Reading a minibinder's interface, swap by swap

The target, Anopheles threonylcarbamoyl-AMP synthase: MFSSNIISSVLTRLVVSSMKQTHKHRYSTRTRQNYTDANRKPYTLRYAPKDVKEQESKVISTNRKDAKAIAVAKLQAGEVIAIPTDTVYGLTCSANNPEAIHRLYNIKGRHELKPVAICVASIEDVRQWGETDHLNDELLGELFPGAVTLVVRRSSKLNNPALNPGVANIGIRITENKFIQHVCEAFQQPIALTSANKSSSKSTLNVEEFKELWGELGAVFDGGQLGLSEEQRAASTVIDLSEPERYKIIRWGVSVEKIIKTVERHNFRAAE

The starting 79-residue minibinder: MSRILRQLKEYIEKMENGEPLDPWAFDDDGGGLLTGEDEPDKGLSPEERERRRRRREENRQRHLRILRAMYRRIKRQAQ

Predicted complex (target, then binder):
């Protein structure tokens, strides 16, 4: 059994890896051209499942200089992609695109009534998509970025009817992973985010563990091995802060002890 | 027992008993572990249904092991 510091070790490794990617000279015209081409096909599915050779060409290292531009282009085209997070690999698509949401649920084999969280780039975005007037900036800055999904009442601005129909709340993340943060910043819209696995299957820590899905995805962004232990397959902690001064732990995931201490320091108490 | 440990113990007991959990517990859907028969089974052979049931049980047991380890760690830190 690994110690409670395993999550800290993974985060430290990710930070060091990100620091090696410091040069910003790779916004080439060719990268933008690829981005533009993806936007010109609103009705055409760019990726249908095909033979194995095309499936293997979909795997893209997050260290490739054009990887972020490719990810943004796929999201803009309404495609579903796989992406590393600070916990497990995720499947993601534009939260504002109804066809993309349906595609995500079909790929995962997910029951339509199970809600999906969104991932955003900043606390300002959290406040745009969720009702957070009762949550001060210090609290949000201590929770985000991190392995936490914050459940609050959904803002009317988050208006895609295919996203969690009939659900009054919304789960929001800012993941602590440099690649997905940069993709979110560049995409400028929320992305729906869930674990990269068929429904009922084990969550995944490397891209090979969900190879059965590769043919259905627009791209697979390979950030390497995310964890080594079964405890690291625990996803984010889900905490409901929709009511003033009350919290409820909906899912006991990574970092839950730190998250509880944080909200209690800000005068939140456990709900009954 | 601390309020944190009480909350975690109640959560573990719900999972042990197969009791329904909040739908937001499934946003990652890292296994259909939490509500049992809420997944569509239409068109599945008896063998496919059994494989799906076994996978859900394996995921439930895996999550329980993680939660029980968490409980022991938090309890030790409170001492």
């Amino acid at each position: 059994m690994f110690s409670s510091n395993i999550i800290s070790s993974v985060l430290t490794r990710l930070v060091v890896s990100s620091m090696k990617q410091t040069h910003k000279h790779r916004y080439s015209t060719r990268t933008r051209q690829n981005y533009t081409d993806a936007n010109r096909k609103p009705y055409t599915l760019r990726y249908a499942p095909k033979d194995v050779k095309e499936q293997e060409s979909k795997v893209i290292s997050t260290n490739r200089k054009d990887a972020k531009a490719i990810a943004v282009a796929k999201l803009q085209a309404g495609e579903v992609i796989a992406i590393p997070t600070d916990t497990v690999y995720g499947l993601t698509c534009s939260a504002n695109n109804p066809e993309a949401i349906h595609r995500l649920y079909n790929i995962k084999g997910r029951h339509e009534l199970k809600p999906v969280a969104i991932c955003v780039a900043s606390i300002e975005d959290v406040r745009q998509w969720g009702e957070t007037d009762h949550l001060n900036d210090e609290l949000l800055g201590e929770l985000f970025p991190g392995a936490v999904t914050l459940v609050v009442r959904r803002s009317s601005k988050l208006n895609n009817p295919a996203l969690n129909p009939g659900v009054a709340n919304i789960g929001i993340r800012i993941t602590e992973n440099k690649f997905i943060q940069h993709v979110c910043e560049a995409f400028q819209q929320p992305i729906a985010l869930t674990s990269a696995n068929k429904s009922s299957s084990k969550s995944t820590l490397n891209v090979e563990e969900f190879k059965e899905l590769w043919g259905e995805l627009g791209a697979v962004f390979d950030g390497g091995q995310l964890g080594l232990s079964e405890e690291q397959r625990a996803a984010s902690t889900v905490i409901d802060l929709s009511e003033p001064e009350r919290y409820k732990i909906i899912r006991w995931g990574v970092s839950v002890e730190k998250i509880i201490k944080t909200v209690e320091r800000h005068n939140f108490r456990a709900a009954e | 027992m601390s309020r944190i440990l009480r909350q975690l113990k109640e959560y573990i007991e719900k999972m042990e008993n197969g009791e329904p959990l909040d739908p937001w517990a499934f946003d990652d859907d890292g296994g259909g572990l939490l509500t049992g028969e809420d997944e569509p089974d239409k068109g599945l052979s008896p063998e496919e249904r059994e494989r799906r049931r076994r996978r859900r049980e394996e995921n439930r047991q895996r999550h329980l092991r993680i939660l029980r380890a968490m409980y022991r760690r938090i309890k030790r830190q409170a001492q």

The binder's two helices meet the target around its Trp252. Between them, a long binder loop sets Trp24 among target Pro115, Val151 and Ile250, and runs acidic residues past target Arg110 and Arg251.

Every structure here, and every gain, loss or tie, is a computed estimate rather than a measurement. Each mutant carries three swaps in the binder and faces the incumbent, the best design so far, which it replaces only by beating it.

Is the trio p.Tyr11Phe, p.Ala25Asp and p.Arg56Leu likely to strengthen binding? Tyr11 rests on target Trp252, Ala25's backbone hydrogen-bonds to target Arg251, and Arg56 grazes target Ser200.

Prediction: no, it probably weakens it. Phe11 and Leu56 lie against the same partners, while Asp25 trades the backbone bond for a salt bridge with Arg251. The binder shifts and Trp24 loses target Pro115 and Val116, which may outweigh the new charge pair.

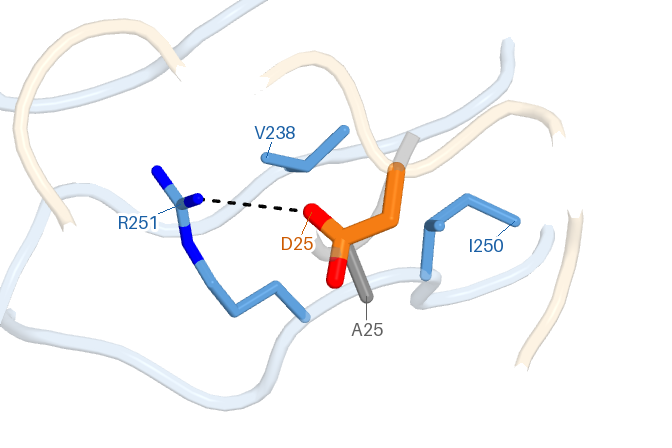
Binder p.Ala25Asp near target Ile250 and Arg251, with the old side chain gray, the new one orange and target residues blue. These views use one predicted model apiece and draw its polar contacts as dashes; the text counts only contacts that most of the models share.

Should we expect p.Leu8Phe, p.Phe26Tyr and p.Asp38Leu to leave binding intact, or change it? Leu8 touches target Trp252, Phe26 meets target Arg110 and Lys114, and Asp38 forms a salt bridge with Lys114.

Prediction: leave it intact. Both new rings keep the old contacts, and Leu38's backbone bonds to target His111. The lost salt bridge seems dispensable.

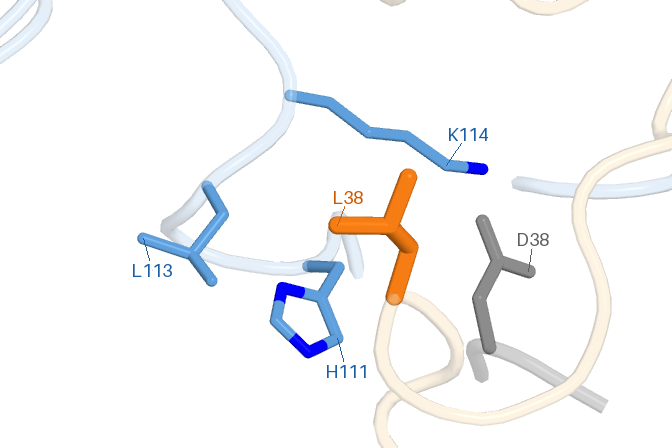
Binder p.Asp38Leu near target His111 and Lys114.

Quick check on p.Asp22Leu, p.Asp29Tyr and p.Gly30Ala: gain, loss, or wash? Asp22 leans on target Ile250, Asp29 pairs with target Arg110, and Gly30 brushes target Ser195.

Prediction: loss. Leu22 adds target Lys248, but Tyr29 only skims the surface and Ala30 has no lasting partner. The binder moves, breaking the Trp24 contact with Ile250 and the Ala25 bond to target Arg251. Disturbing that loop is a plausible cause.

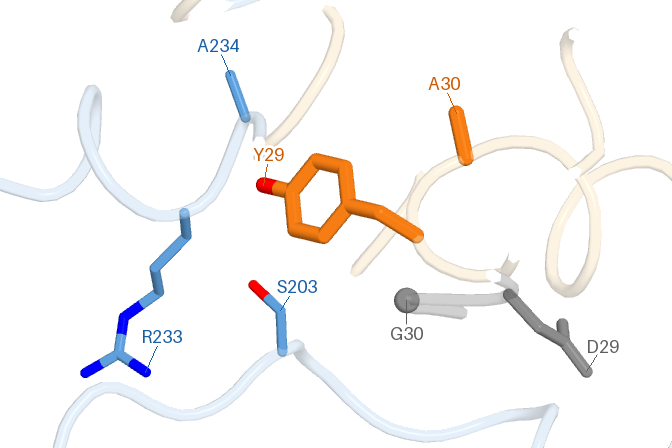
Binder p.Asp29Tyr and p.Gly30Ala near target Ser203 and Ala234, with the old binder overlaid on the new pose.

Keep or toss p.Asp27Ile, p.Gly32Leu and p.Met70Gln, binding-wise? Asp27 forms a salt bridge with target Arg251 and backbone bonds to target Arg110 and Thr194. Gly32 grazes target Ser200, and Met70 lies on target Trp252.

Prediction: toss; binding worsens. Ile27 reaches target Ala117, Leu32 reaches target Ala235 and Arg251, and Gln70 bonds to the backbone of target Gly253. Yet the binder shifts and Trp24 leaves target Val116 and Ala117. Lost nonpolar packing at 24 and 70 may be the cost.

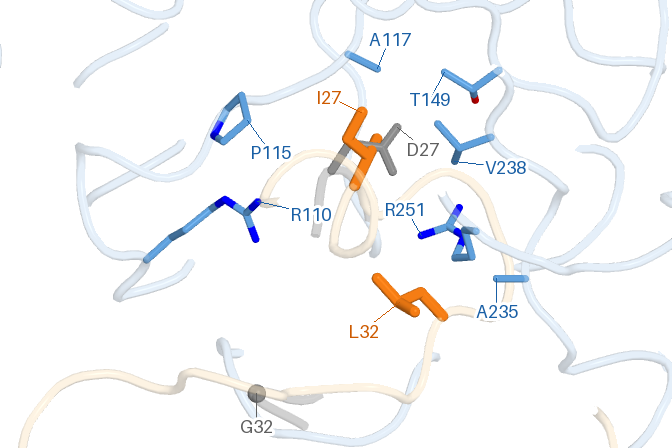
Binder p.Asp27Ile and p.Gly32Leu near target Ala117, Ala235 and Arg251.

Are p.Lys42Pro, p.Arg55Tyr and p.Ile66Arg likely to strengthen binding? Lys42 has no stable target contact, Arg55 skims target Ser200 and Ser201, and Ile66 sits against target Glu230 and Glu231.

Prediction: yes, likely, and this mutant becomes the incumbent. Tyr55 lies against target Lys202 and hydrogen-bonds to Glu230, Arg66 bonds to the backbone of target Trp252, and Pro42 stays clear. The binder resettles, bringing Ile4 onto target Tyr247 and Ala270. The new fit may matter more than any single bond.

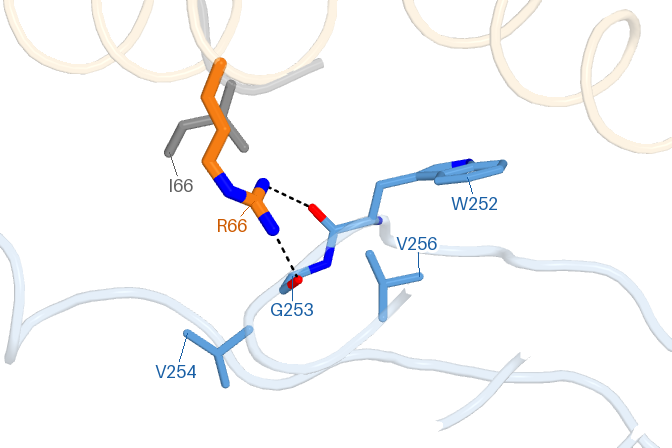
Binder p.Ile66Arg near target Trp252 and Gly253, with the old binder overlaid on the new pose.

Will p.Ile4Val, p.Asp29Phe and p.Asp38Gln leave binding intact, or change it? Ile4 nestles among target Tyr247, Trp252, Ile260 and Ala270. In this incumbent Asp29 makes only glancing contacts, and Asp38 none that persist.

Prediction: leave it intact. The smaller Val4 retains only Trp252, Phe29 settles against target Val88, Arg173 and Leu193, and Gln38 stays free. Packing gained may offset packing lost.

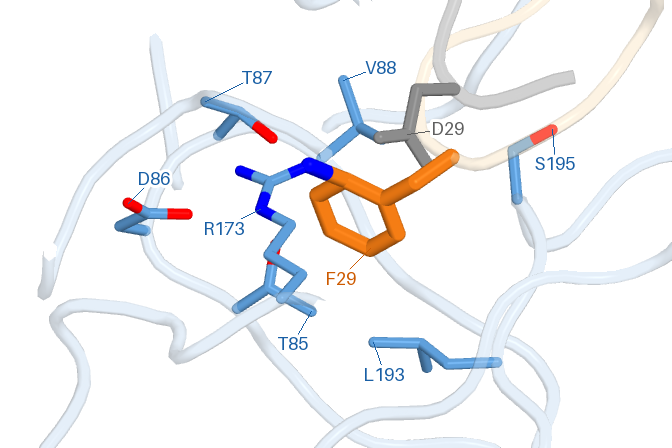
Binder p.Asp29Phe near target Val88, Arg173 and Leu193.

Now p.Ile4Met, p.Arg56Lys and p.Arg66Gln: gain, loss, or wash? Ile4 occupies that same largely nonpolar patch, Arg56 brushes target Ser200, and Arg66 bonds to the backbone of target Trp252.

Prediction: wash. Met4 keeps all but target Ala270, Lys56 still brushes Ser200, and Gln66 merely grazes target Glu231. Arg66's hydrogen bond therefore looks inessential.

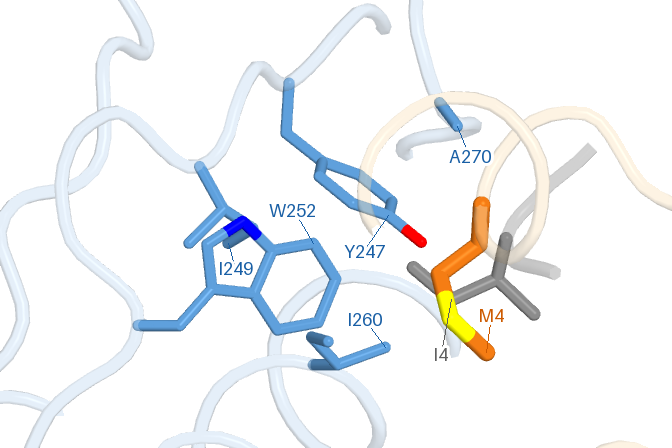
Binder p.Ile4Met near target Tyr247, Trp252 and Ile260.

Keep or toss p.Tyr11Phe, p.Leu21Glu and p.Ala25Lys? Tyr11 now covers target Arg251 and Trp252, Leu21 has no regular partner, and Ala25's backbone bonds to Arg251.

Prediction: toss; binding worsens. Phe11 holds only Trp252, Glu21 finds nothing, and Lys25 lies on target Ile250 without the backbone bond. The binder shifts, loosening Asp22 and Pro23. Both charges tried at 25 accompany loss of that bond, suggesting that size matters there more than sign.

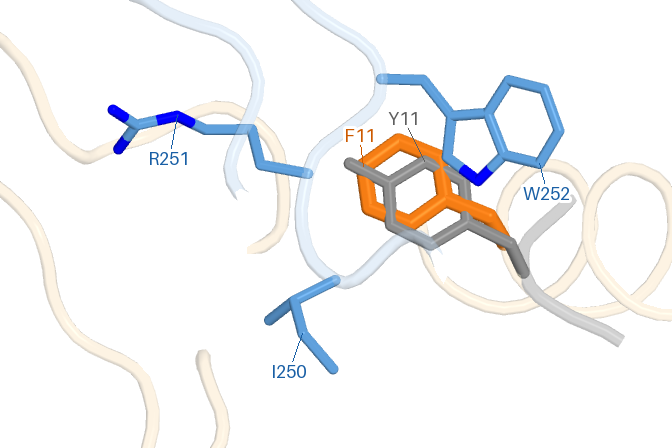
Binder p.Tyr11Phe near target Arg251 and Trp252.

Are p.Arg3Tyr, p.Arg6Lys and p.Asp29Asn likely to strengthen binding? Both arginines pair with target Glu272, though Arg3 also sits near positively charged target Arg246. Asp29 is only loosely engaged.

Prediction: no, probably neutral. Tyr3 hydrogen-bonds to Glu272, Lys6 lets go, and Asn29 makes a backbone bond with target Ser203. Less repulsion and new bonds may balance the lost salt bridges.

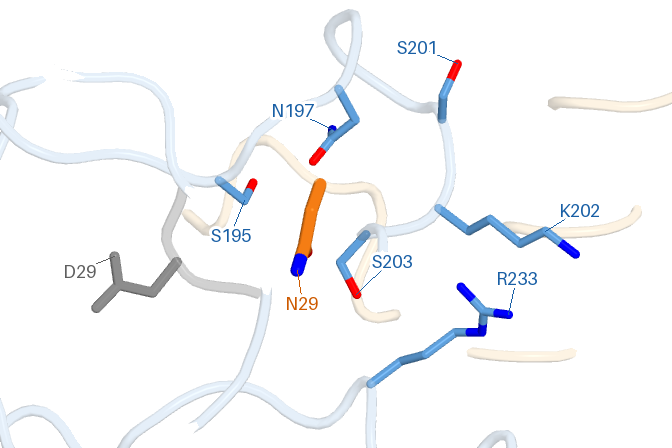
Binder p.Asp29Asn near target Ser195 and Ser203, with the old binder overlaid on the new pose.

Should p.Leu8Met, p.Pro20Phe and p.Asp27Glu leave binding intact, or change it? Leu8 touches target Trp252, Pro20 is off the interface, and Asp27 engages target Thr194 and Arg251.

Prediction: change it, for the worse. Met8 keeps Trp252 and Phe20 stays away. Glu27 keeps the salt bridge and adds target Arg110, Ala117 and Thr149, while Met70 slips off Trp252. The contacts do not clearly explain this result.

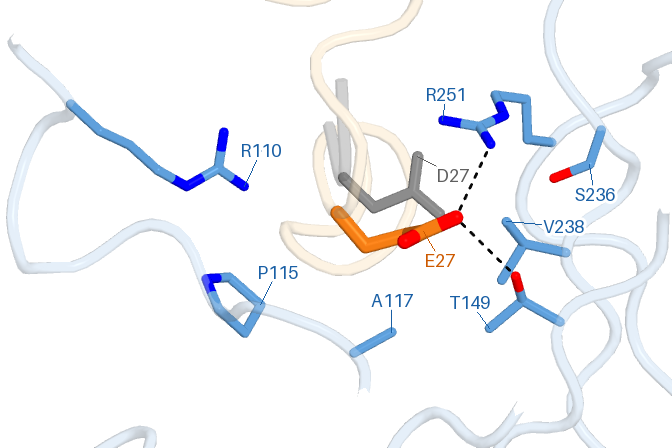
Binder p.Asp27Glu near target Ala117, Thr149 and Arg251.

What about p.Pro20Ala, p.Asp28Met and p.Tyr55Ile: gain, loss, or wash? Pro20 has no target partner, Asp28's backbone bonds to target Ser195, and Tyr55 meets target Lys202 and Glu230.

Prediction: wash. Ala20 and Ile55 make no lasting contact, while Met28 keeps the backbone bond and extends to target Thr85, Arg173 and Leu193. In the shifted pose, that packing may compensate for Tyr55.

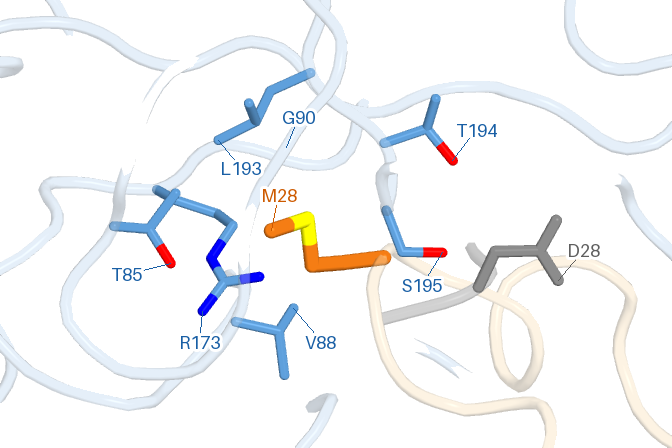
Binder p.Asp28Met near target Thr85, Arg173 and Leu193.

Keep or toss p.Gln7Leu, p.Leu21Ile and p.Leu34Gln? Gln7 hydrogen-bonds to the backbones of target Tyr247, Ile249 and Ala271. Neither leucine holds the target.

Prediction: toss; binding worsens sharply. Leu7 only grazes the surface, Ile21 stays free, and Gln34 bonds to target Lys114. Leucine's side chain cannot hydrogen-bond, so losing Gln7's network is the likeliest cause. New salt bridges from Asp22 and Asp29 do not make up for it.

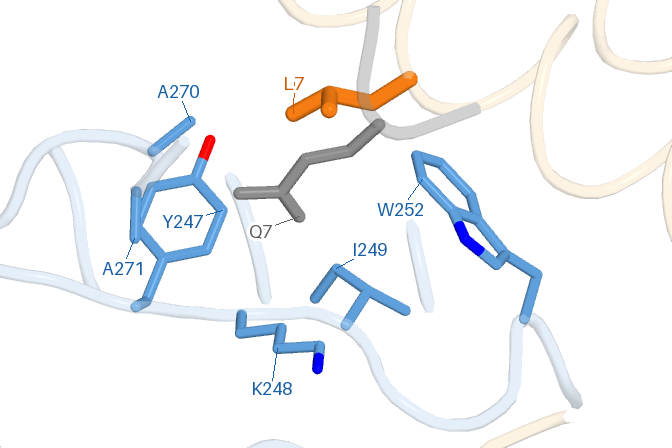
Binder p.Gln7Leu near target Tyr247, Ile249 and Ala271.

Are p.Phe26Tyr, p.Asp27Leu and p.Asp38Ala likely to strengthen binding? Phe26's backbone bonds to target Arg110, Asp27 engages target Thr194 and Arg251, and Asp38 is unpartnered.

Prediction: yes, likely, and this mutant takes over as incumbent. Tyr26 rests on target Lys114 and Ala38 stays free. Leu27 fits against target Val116, Ala117 and Thr149, its backbone bonding to Arg251, while Asp28 picks up Thr194 as the binder shifts. Nonpolar packing at 27 may help, but the Ile27 mutant fared worse, so shape or accompanying swaps probably matter too.

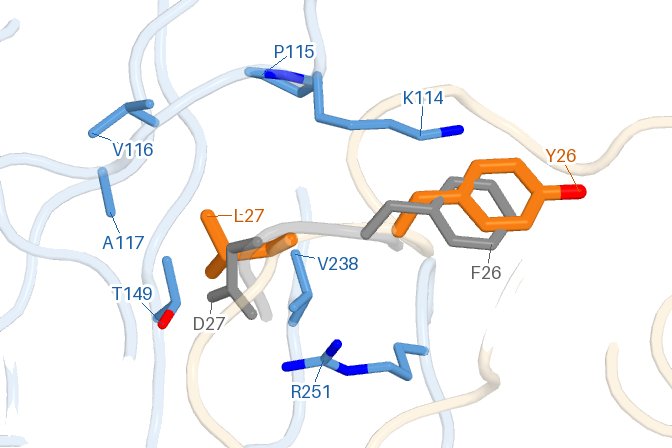
Binder p.Asp27Leu and p.Phe26Tyr near target Lys114, Val116, Ala117 and Thr149.

Will p.Tyr11Phe, p.Gly32Pro and p.Arg62Phe leave binding intact, or change it? Tyr11 covers target Arg251 and Trp252, Gly32 skims target Ala235 and Arg251, and Arg62 has no firm contact.

Prediction: leave it intact. Phe11 keeps both partners, and Pro32 and Phe62 reach target Arg233, perhaps offsetting Thr35's lost bond to target Ser200. Tyr11's hydroxyl appears optional, so the earlier Phe11 losses may stem from other swaps.

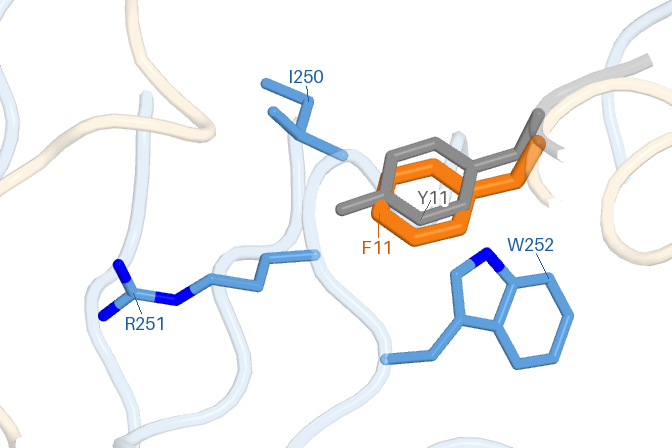
Binder p.Tyr11Phe near target Ile250, Arg251 and Trp252.

The best design overall, predicted to be far better than the start, carries p.Phe26Tyr, p.Asp27Leu, p.Asp38Ala, p.Lys42Pro, p.Arg55Tyr and p.Ile66Arg: MSRILRQLKEYIEKMENGEPLDPWAYLDDGGGLLTGEAEPDPGLSPEERERRRRYREENRQRHLRRLRAMYRRIKRQAQ

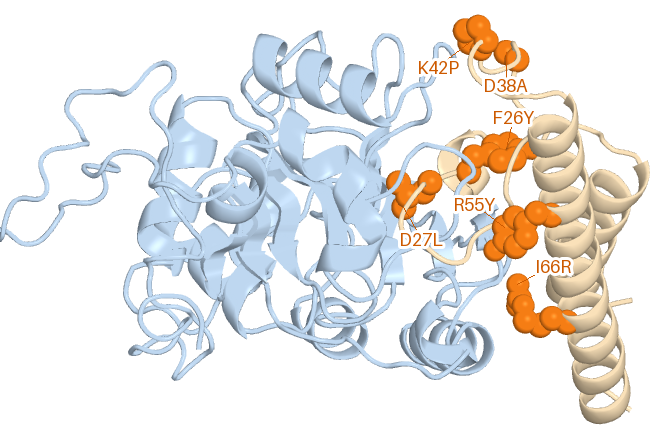
The final complex, target pale blue and binder pale orange, with side chains that differ from the start as orange spheres.

So what does this target want from a binder? With no swap tested alone, the lessons are inferences. The predictions favor glutamine at 7, bonding to the target's backbone, and nonpolar or aromatic side chains at 4, 8, 11 and 70 around target Trp252. In the loop they favor a well-seated Trp24 (never itself swapped), a small Ala25, a ring at 26 and leucine at 27, with backbone bonds to target Arg251 and Ser195. Positions 38, 55 and 66 look more forgiving. They disfavor stripping the polar group from 7, placing charged bulk at 25, and gaining contacts at the price of unseating Trp24.